Interviewer: The target is a DUF1311 domain-containing protein from Paracoccaceae, possibly just one domain of it: MRLAVLTAAVGLALSGAAAAQDIDFDIQPTLDCIEEAPRSDHRPICVGEAAQACVRRLRGAGPVDISLCMEQETRYWARRMETALDAMEEKAKAADEAFAKTEMAEKVPFELTEDLALMQTAWEDWREKRCAFEAMLHRGTPDASLAAAWCMVRRTGAQALFLERAVAQD

The starting design is a 68-residue minibinder: ELREILRVGGFDPDAIDLVVDLLRDAGLTADEVARALDESGFPQFAAIVRRYRDFFTRLFDDFIRENR

Predicted starting complex, target first:
Amino acid sequence: MRLAVLTAAVGLALSGAAAAQDIDFDIQPTLDCIEEAPRSDHRPICVGEAAQACVRRLRGAGPVDISLCMEQETRYWARRMETALDAMEEKAKAADEAFAKTEMAEKVPFELTEDLALMQTAWEDWREKRCAFEAMLHRGTPDASLAAAWCMVRRTGAQALFLERAVAQD
Amino acid sequence: ELREILRVGGFDPDAIDLVVDLLRDAGLTADEVARALDESGFPQFAAIVRRYRDFFTRLFDDFIRENR
Repeated sequence: MRLAVLTAAVGLALSGAAAAQDIDFDIQPTLDCIEEAPRSDHRPICVGEAAQACVRRLRGAGPVDISLCMEQETRYWARRMETALDAMEEKAKAADEAFAKTEMAEKVPFELTEDLALMQTAWEDWREKRCAFEAMLHRGTPDASLAAAWCMVRRTGAQALFLERAVAQD
Repeated sequence: ELREILRVGGFDPDAIDLVVDLLRDAGLTADEVARALDESGFPQFAAIVRRYRDFFTRLFDDFIRENR
């Protein structure tokens, strides 16, 4: 009896969670948009196309389901951003090691590894404040969380693309 | 030397000339040089001076002292 009740409760929770988590997300629309744009101009305009395609596939979607679509693309960009940041850290270490061999290195305090860390930390703080502000433009409505989620997609994707460009540059 | 350090720091020739002229003619501080760079359309170089403020303070003070 108690085990059967727990099984039924778990089944209801799984059913409710499956309905809330049953999002058909495909990153390809965003990637296709980027491919059509020349690499010399990696505009963040394309970021969010997959999230919007995900939203268009929803039926009777509320703010929670729409936010889940946006969170999926944010997670995609966060993984690409983390990979690019790791690569840029290795590139910056190599650049600092090469610079350290020059006579000028004794005369200046320049360290690309430190500049990268400062920039990324400042960017993370800026994104938090920017997306909180964009949410607050909609304060008191259900759209506030959607604005924050959309902001996270666009800011994270833009940073990922920037870091990838920095890694690829000479 | 000052010009070579600025070049290694990524300053373009016009910004280098401005900094050297400001130091020679007016003996400006690093913060004053950074403001002058902002006002002259070089915010990217003003940012570098501020990022390494203590270094540029010493560098500019040494230049002024050596070239009076």

Where does it sit?

Designer: Against a site made of helices and a loop, which includes target residues V108 to E111. The structures are computed, so every effect on binding is a prediction, not a measurement.

Interviewer: What happens with binder mutations E4Y and F55W?

Designer: E4, in helix 1, touches target M104, while F55, in helix 5, lies against target K107 through F110. The model finds this design less likely to bind and cannot place it reliably. Either larger side chain might crowd the site.

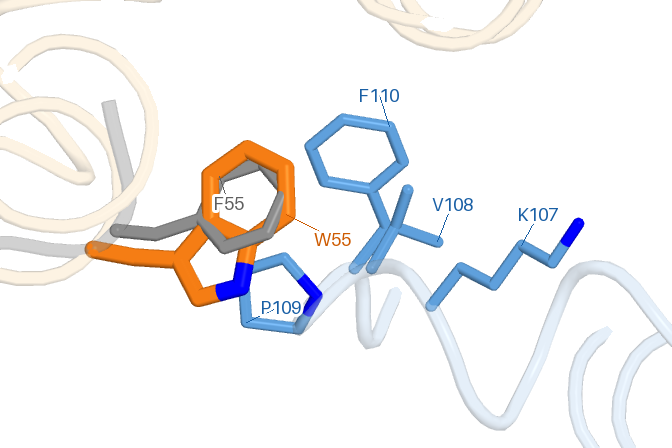
F55W beside target K107, V108, P109 and F110, with the old side chain gray, the new one orange and target residues blue. These views use one predicted model apiece and draw its polar contacts as dashes; a bond that most other predictions lack is treated as absent in the text.

Interviewer: And G41D with I48V?

Designer: Neither G41, in a loop, nor I48, in helix 4, holds a steady target contact. Binding becomes more likely, by the model, so this design becomes the template for further mutations. The new residues also lack steady contacts, leaving the gain unexplained.

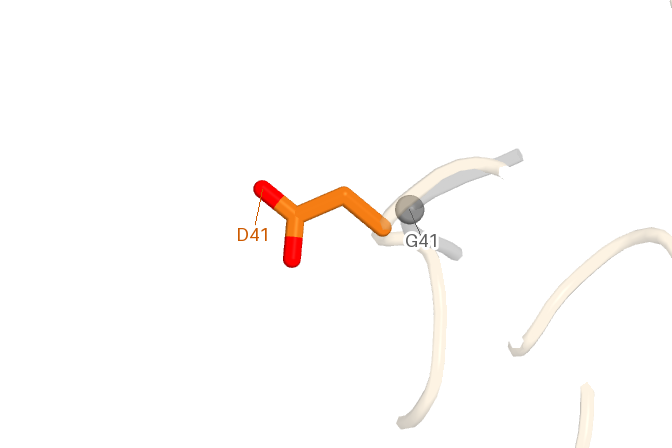
G41D, with no target residue near enough to draw.

Interviewer: What about R51N with Y52A?

Designer: R51, in helix 4, forms a salt bridge with target D115 and touches L118. Loop residue Y52 rests on target P109 and F110, hydrogen-bonding to D115 and the E111 backbone. Predicted binding is far less likely, with no dependable pose. Losing both charge and ring probably dismantles that network.

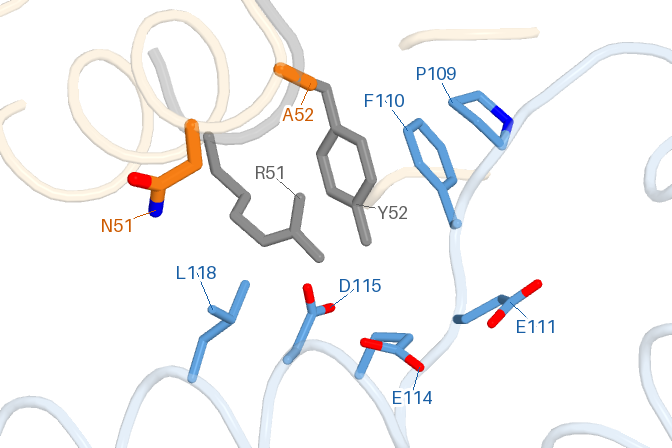
R51N and Y52A overlaid on the template's pose, near target P109, F110, E111 and D115.

Interviewer: And R51K, at that same contact with target D115 and L118?

Designer: This design is far more likely to bind, by the model, and becomes the template. K51 keeps L118 and bridges to both E114 and D115, suggesting that lysine suits this acidic pair. The pose shifts too: binder D41 meets target W126 and forms a salt bridge with R155, and binder I5 reaches target F110. Binder E4 and V8 leave target M104 and F110, respectively.

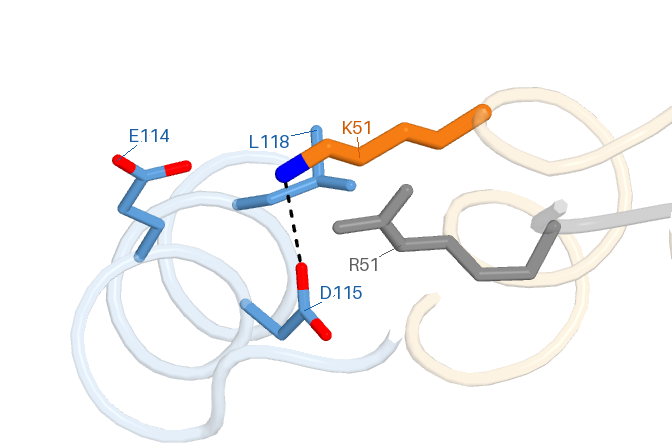
R51K beside target E114, D115 and L118.

Interviewer: What does G9A do?

Designer: G9, in helix 1, grazes target F110 and M119. The modelled chance of binding drops sharply, and no clear placement emerges. There may be no room for even a methyl group.

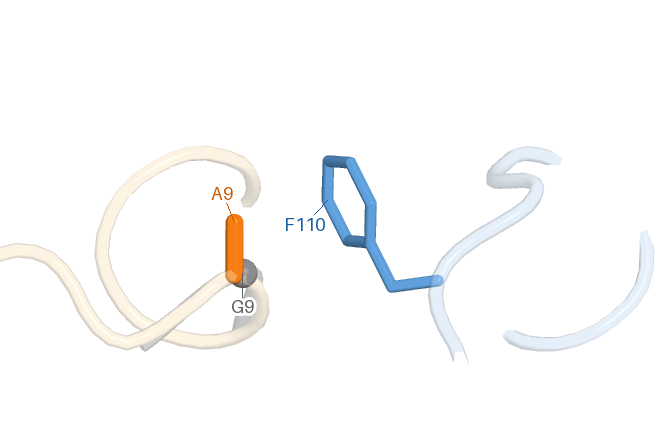
G9A overlaid on the template's pose, near target F110.

Interviewer: How about F45L with V48I, in helix 4?

Designer: F45 and V48 both touch target M119, and F45 also meets F162. The model makes this design less likely to bind. L45 has no steady contact, while I48 touches target D115 and M119. Binder V8 regains target F110, but binder D41 loses its salt bridge. Lost aromatic packing may be responsible, though neither mutation is isolated.

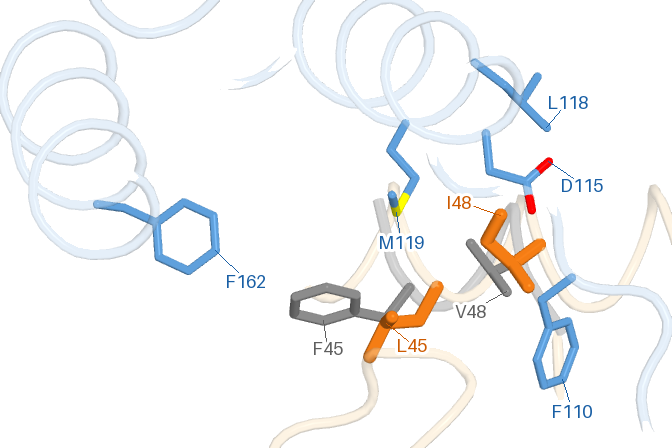
F45L and V48I near target D115, M119 and F162.

Interviewer: And V8S with F55T?

Designer: V8, in helix 1, leans on target F99, and F55 covers target V108, P109 and F110. Binding is much less likely in the prediction, and the pose is uncertain. Small polar side chains probably cover these greasy surfaces poorly.

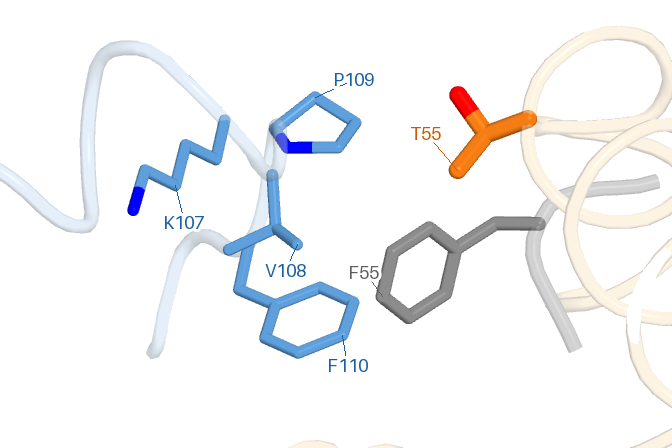
F55T beside target K107, V108, P109 and F110.

Interviewer: What comes of A47L with F56V?

Designer: A47, in helix 4, touches target L118, and F56, in helix 5, touches target F110. By the model, this design is far less likely to bind. It has no reliable pose, perhaps because leucine crowds the target, valine leaves a gap, or both.

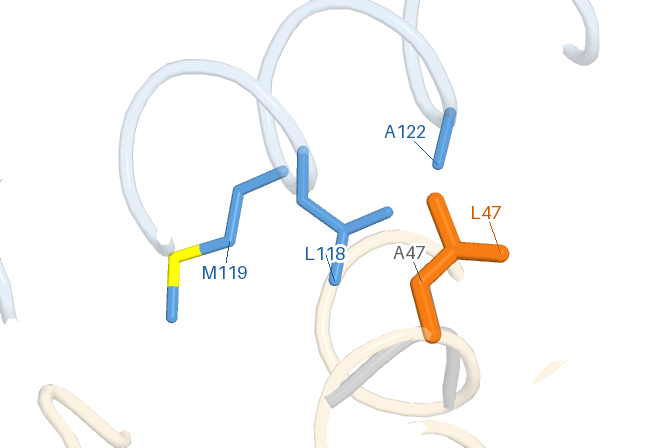
A47L overlaid on the template's pose, near target L118, M119 and A122.

Interviewer: And Q44F with F45Y?

Designer: Both original residues meet target M119 from helix 4, with F45 also against F162. The predicted likelihood of binding falls steeply, with no trustworthy placement. The new ring could be too bulky, or the tyrosine hydroxyl costly to bury.

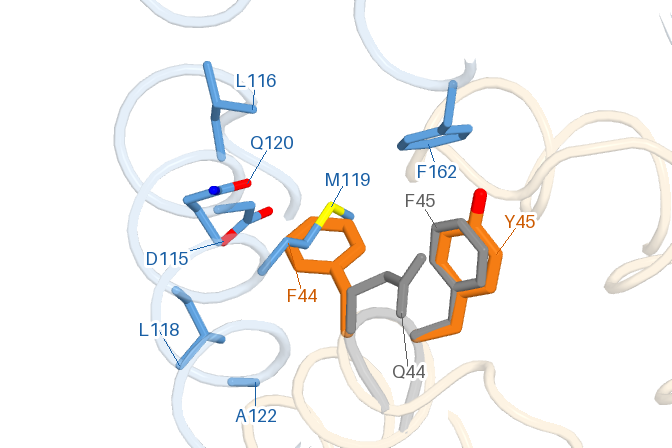
Q44F and F45Y overlaid on the template's pose, near target L118, M119 and F162.

Interviewer: What about V48S?

Designer: V48 rests on target M119. With serine, the model considers binding far less likely and finds no convincing pose. Methionine probably needs a nonpolar partner here, which a small hydroxyl side chain cannot supply.

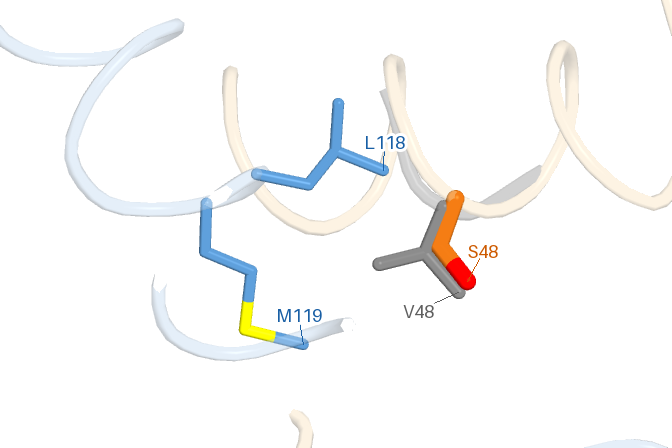
V48S overlaid on the template's pose, near target L118 and M119.

Interviewer: And A26S with F42L?

Designer: A26, in helix 2, and F42, in a loop, have no consistent target contact. This design is more likely to bind, by the model, and takes over as the template. Neither replacement gains a steady contact, so the interface offers no explanation.

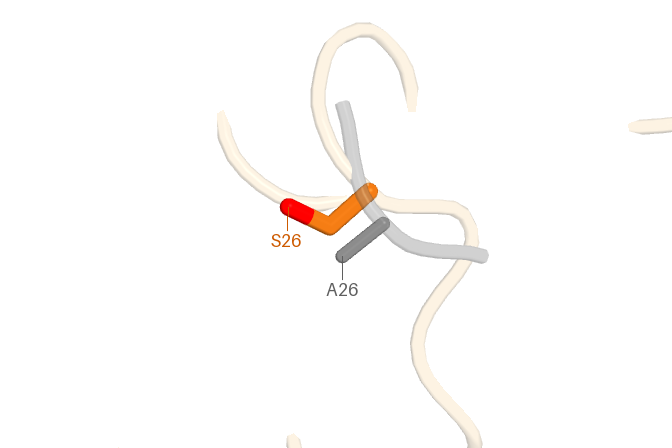
A26S, with no target residue near enough to draw.

Interviewer: How do V8A and G9A fare together?

Designer: V8 touches target F99, and G9 now just brushes target F110. The pair makes predicted binding much less likely and leaves the pose unresolved. One mutation may remove useful packing while the other adds crowding.

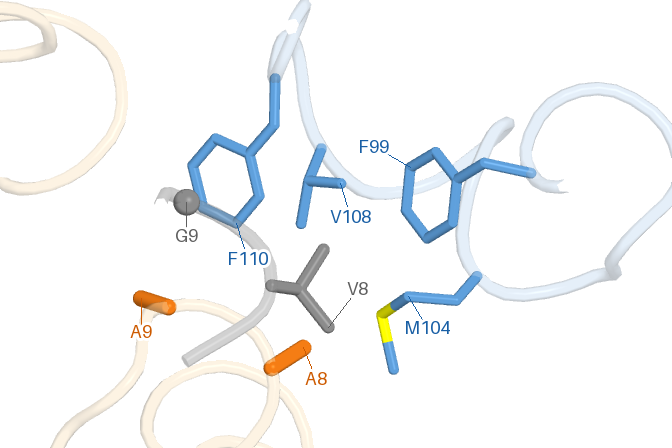
V8A and G9A near target F99, M104, V108 and F110.

Interviewer: And G9A with I64L?

Designer: G9 skims target F110, whereas I64, in helix 5, has no lasting target contact. Binding is far less likely, according to the model, with no secure placement. Given its earlier result, G9A is the main suspect.

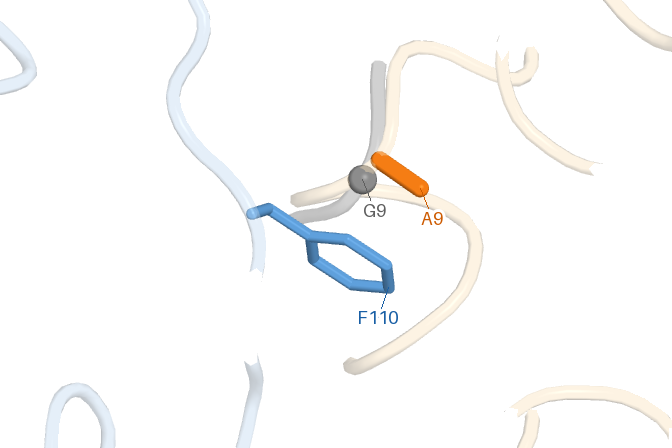
G9A overlaid on the template's pose, beside target F110.

Interviewer: What about G9A alone on this template, at that light contact with target F110?

Designer: Again the model rates binding far less likely and settles on no pose. This mutation is sufficient for a large loss, which supports the idea of a tight fit.

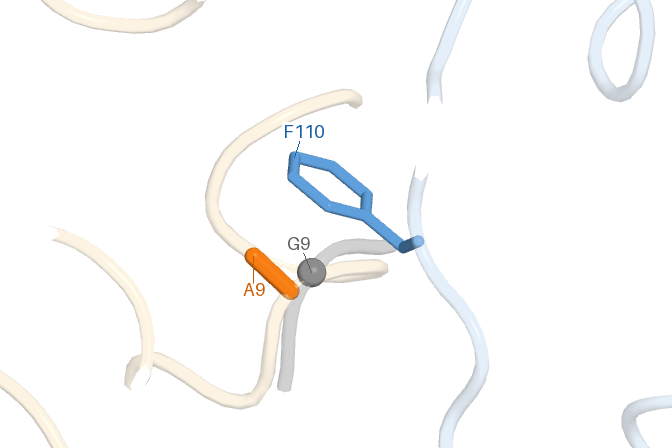
Target F110 with G9A overlaid on the template's pose.

Interviewer: And V8A alone, where valine meets target F99?

Designer: That design is also much less likely to bind in the model, and its placement is uncertain. Alanine, like serine, is probably too short to pack against the target's ring.

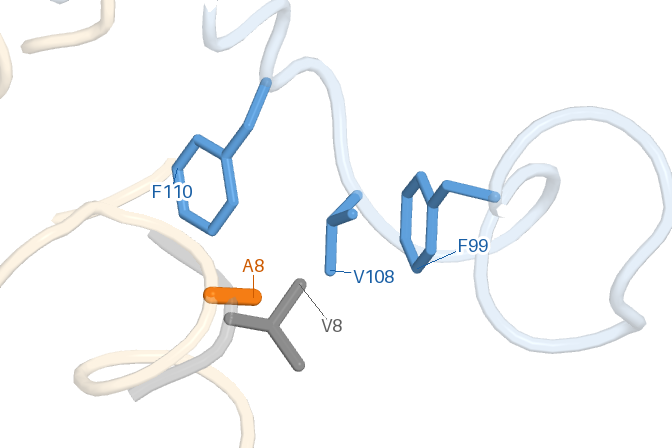
V8A overlaid on the template's pose, near target F99, V108 and F110.

Interviewer: What happens with L2I and G9A?

Designer: L2, in helix 1, has no steady partner on the target, and G9 grazes target F110. Computed binding becomes far less likely, without a reliable pose. L2I evidently does not offset G9A.

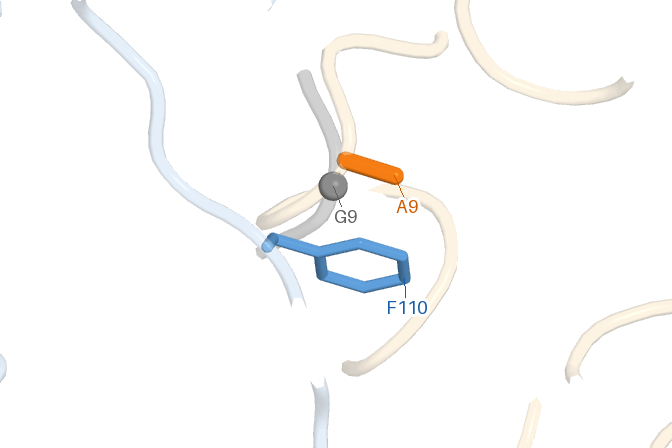
G9A next to target F110, overlaid on the template's pose.

Interviewer: And T57D?

Designer: T57, in helix 5, makes no persistent target contact. By the model, binding is about as likely as before, and the template keeps threonine. Aspartate finds no steady partner either, which may explain the tolerance.

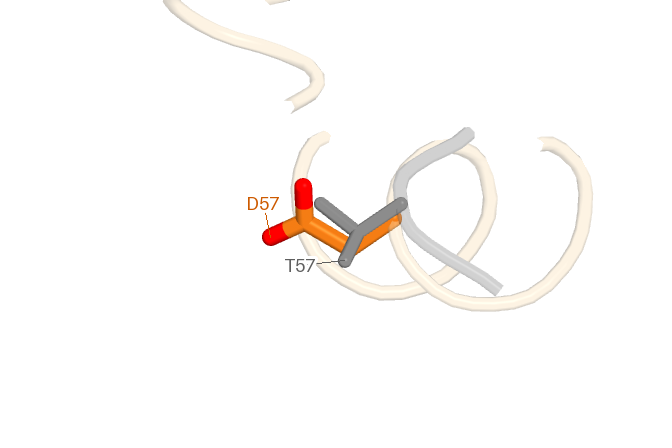
T57D, with no target residue near enough to draw.

Interviewer: What about D38E?

Designer: D38, in helix 3, only brushes target W126. The design is far less likely to bind, the model predicts. E38 holds no steady contact, and binder loop residues D12 and D41 lose their packing on target F162 and W126, respectively. The longer side chain may unsettle this edge of the interface.

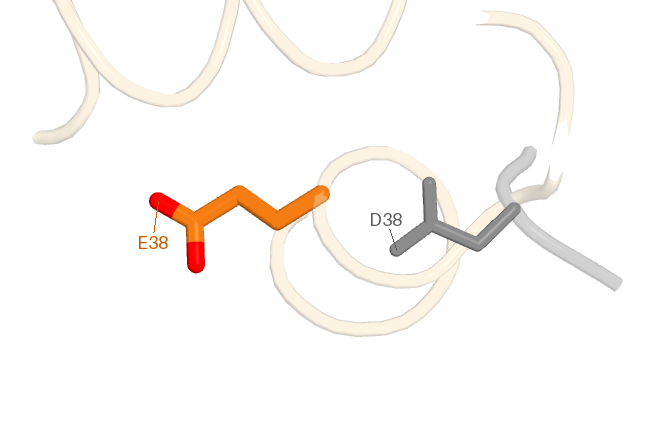
D38E, with the old binder overlaid on the new pose and no target residue near enough to draw.

Interviewer: Which design comes out best overall?

Designer: The template carrying A26S, G41D, F42L, I48V and R51K. It has a confidently predicted interface and, by the model, is far more likely to bind than the start: ELREILRVGGFDPDAIDLVVDLLRDSGLTADEVARALDESDLPQFAAVVRKYRDFFTRLFDDFIRENR

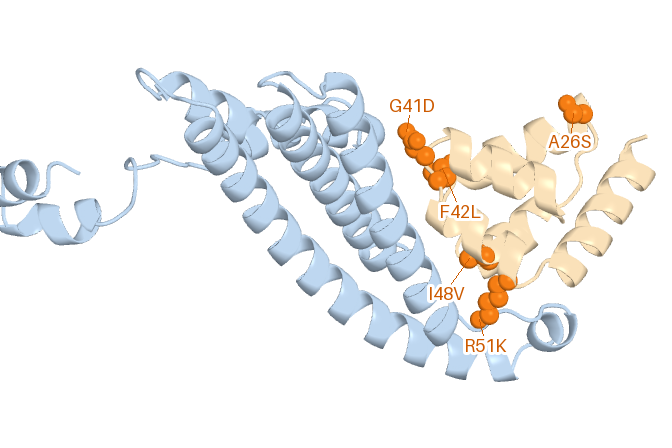
The final complex, with the target pale blue, the binder pale orange and side chains that differ from the start as orange spheres.

Interviewer: So what does this target want from a binder?

Designer: The predictions favor nonpolar cover for two patches. Binder I5, Y52, F55 and F56 gather around the target's V108 to F110 stretch, with binder V8 on nearby F99. From helix 4, F45, A47 and V48 cover target L118, M119 and F162, alongside binder Q44. Single mutations support valine at 8 and 48, while the other preferences rest on contacts or paired mutations.

Among polar interactions, they favor lysine at 51 facing target E114 and D115, the clearest single gain. The best design also has binder Y52 hydrogen-bonding to target D115 and the P109 backbone, and binder D41 pairing with target R155.

They also favor keeping glycine at 9 and aspartate at 38, where even one extra carbon is costly. Avoid shrinking V8 or putting a small polar residue at 48, and be wary of replacing the contacting aromatics or adding bulk at 44 and 47.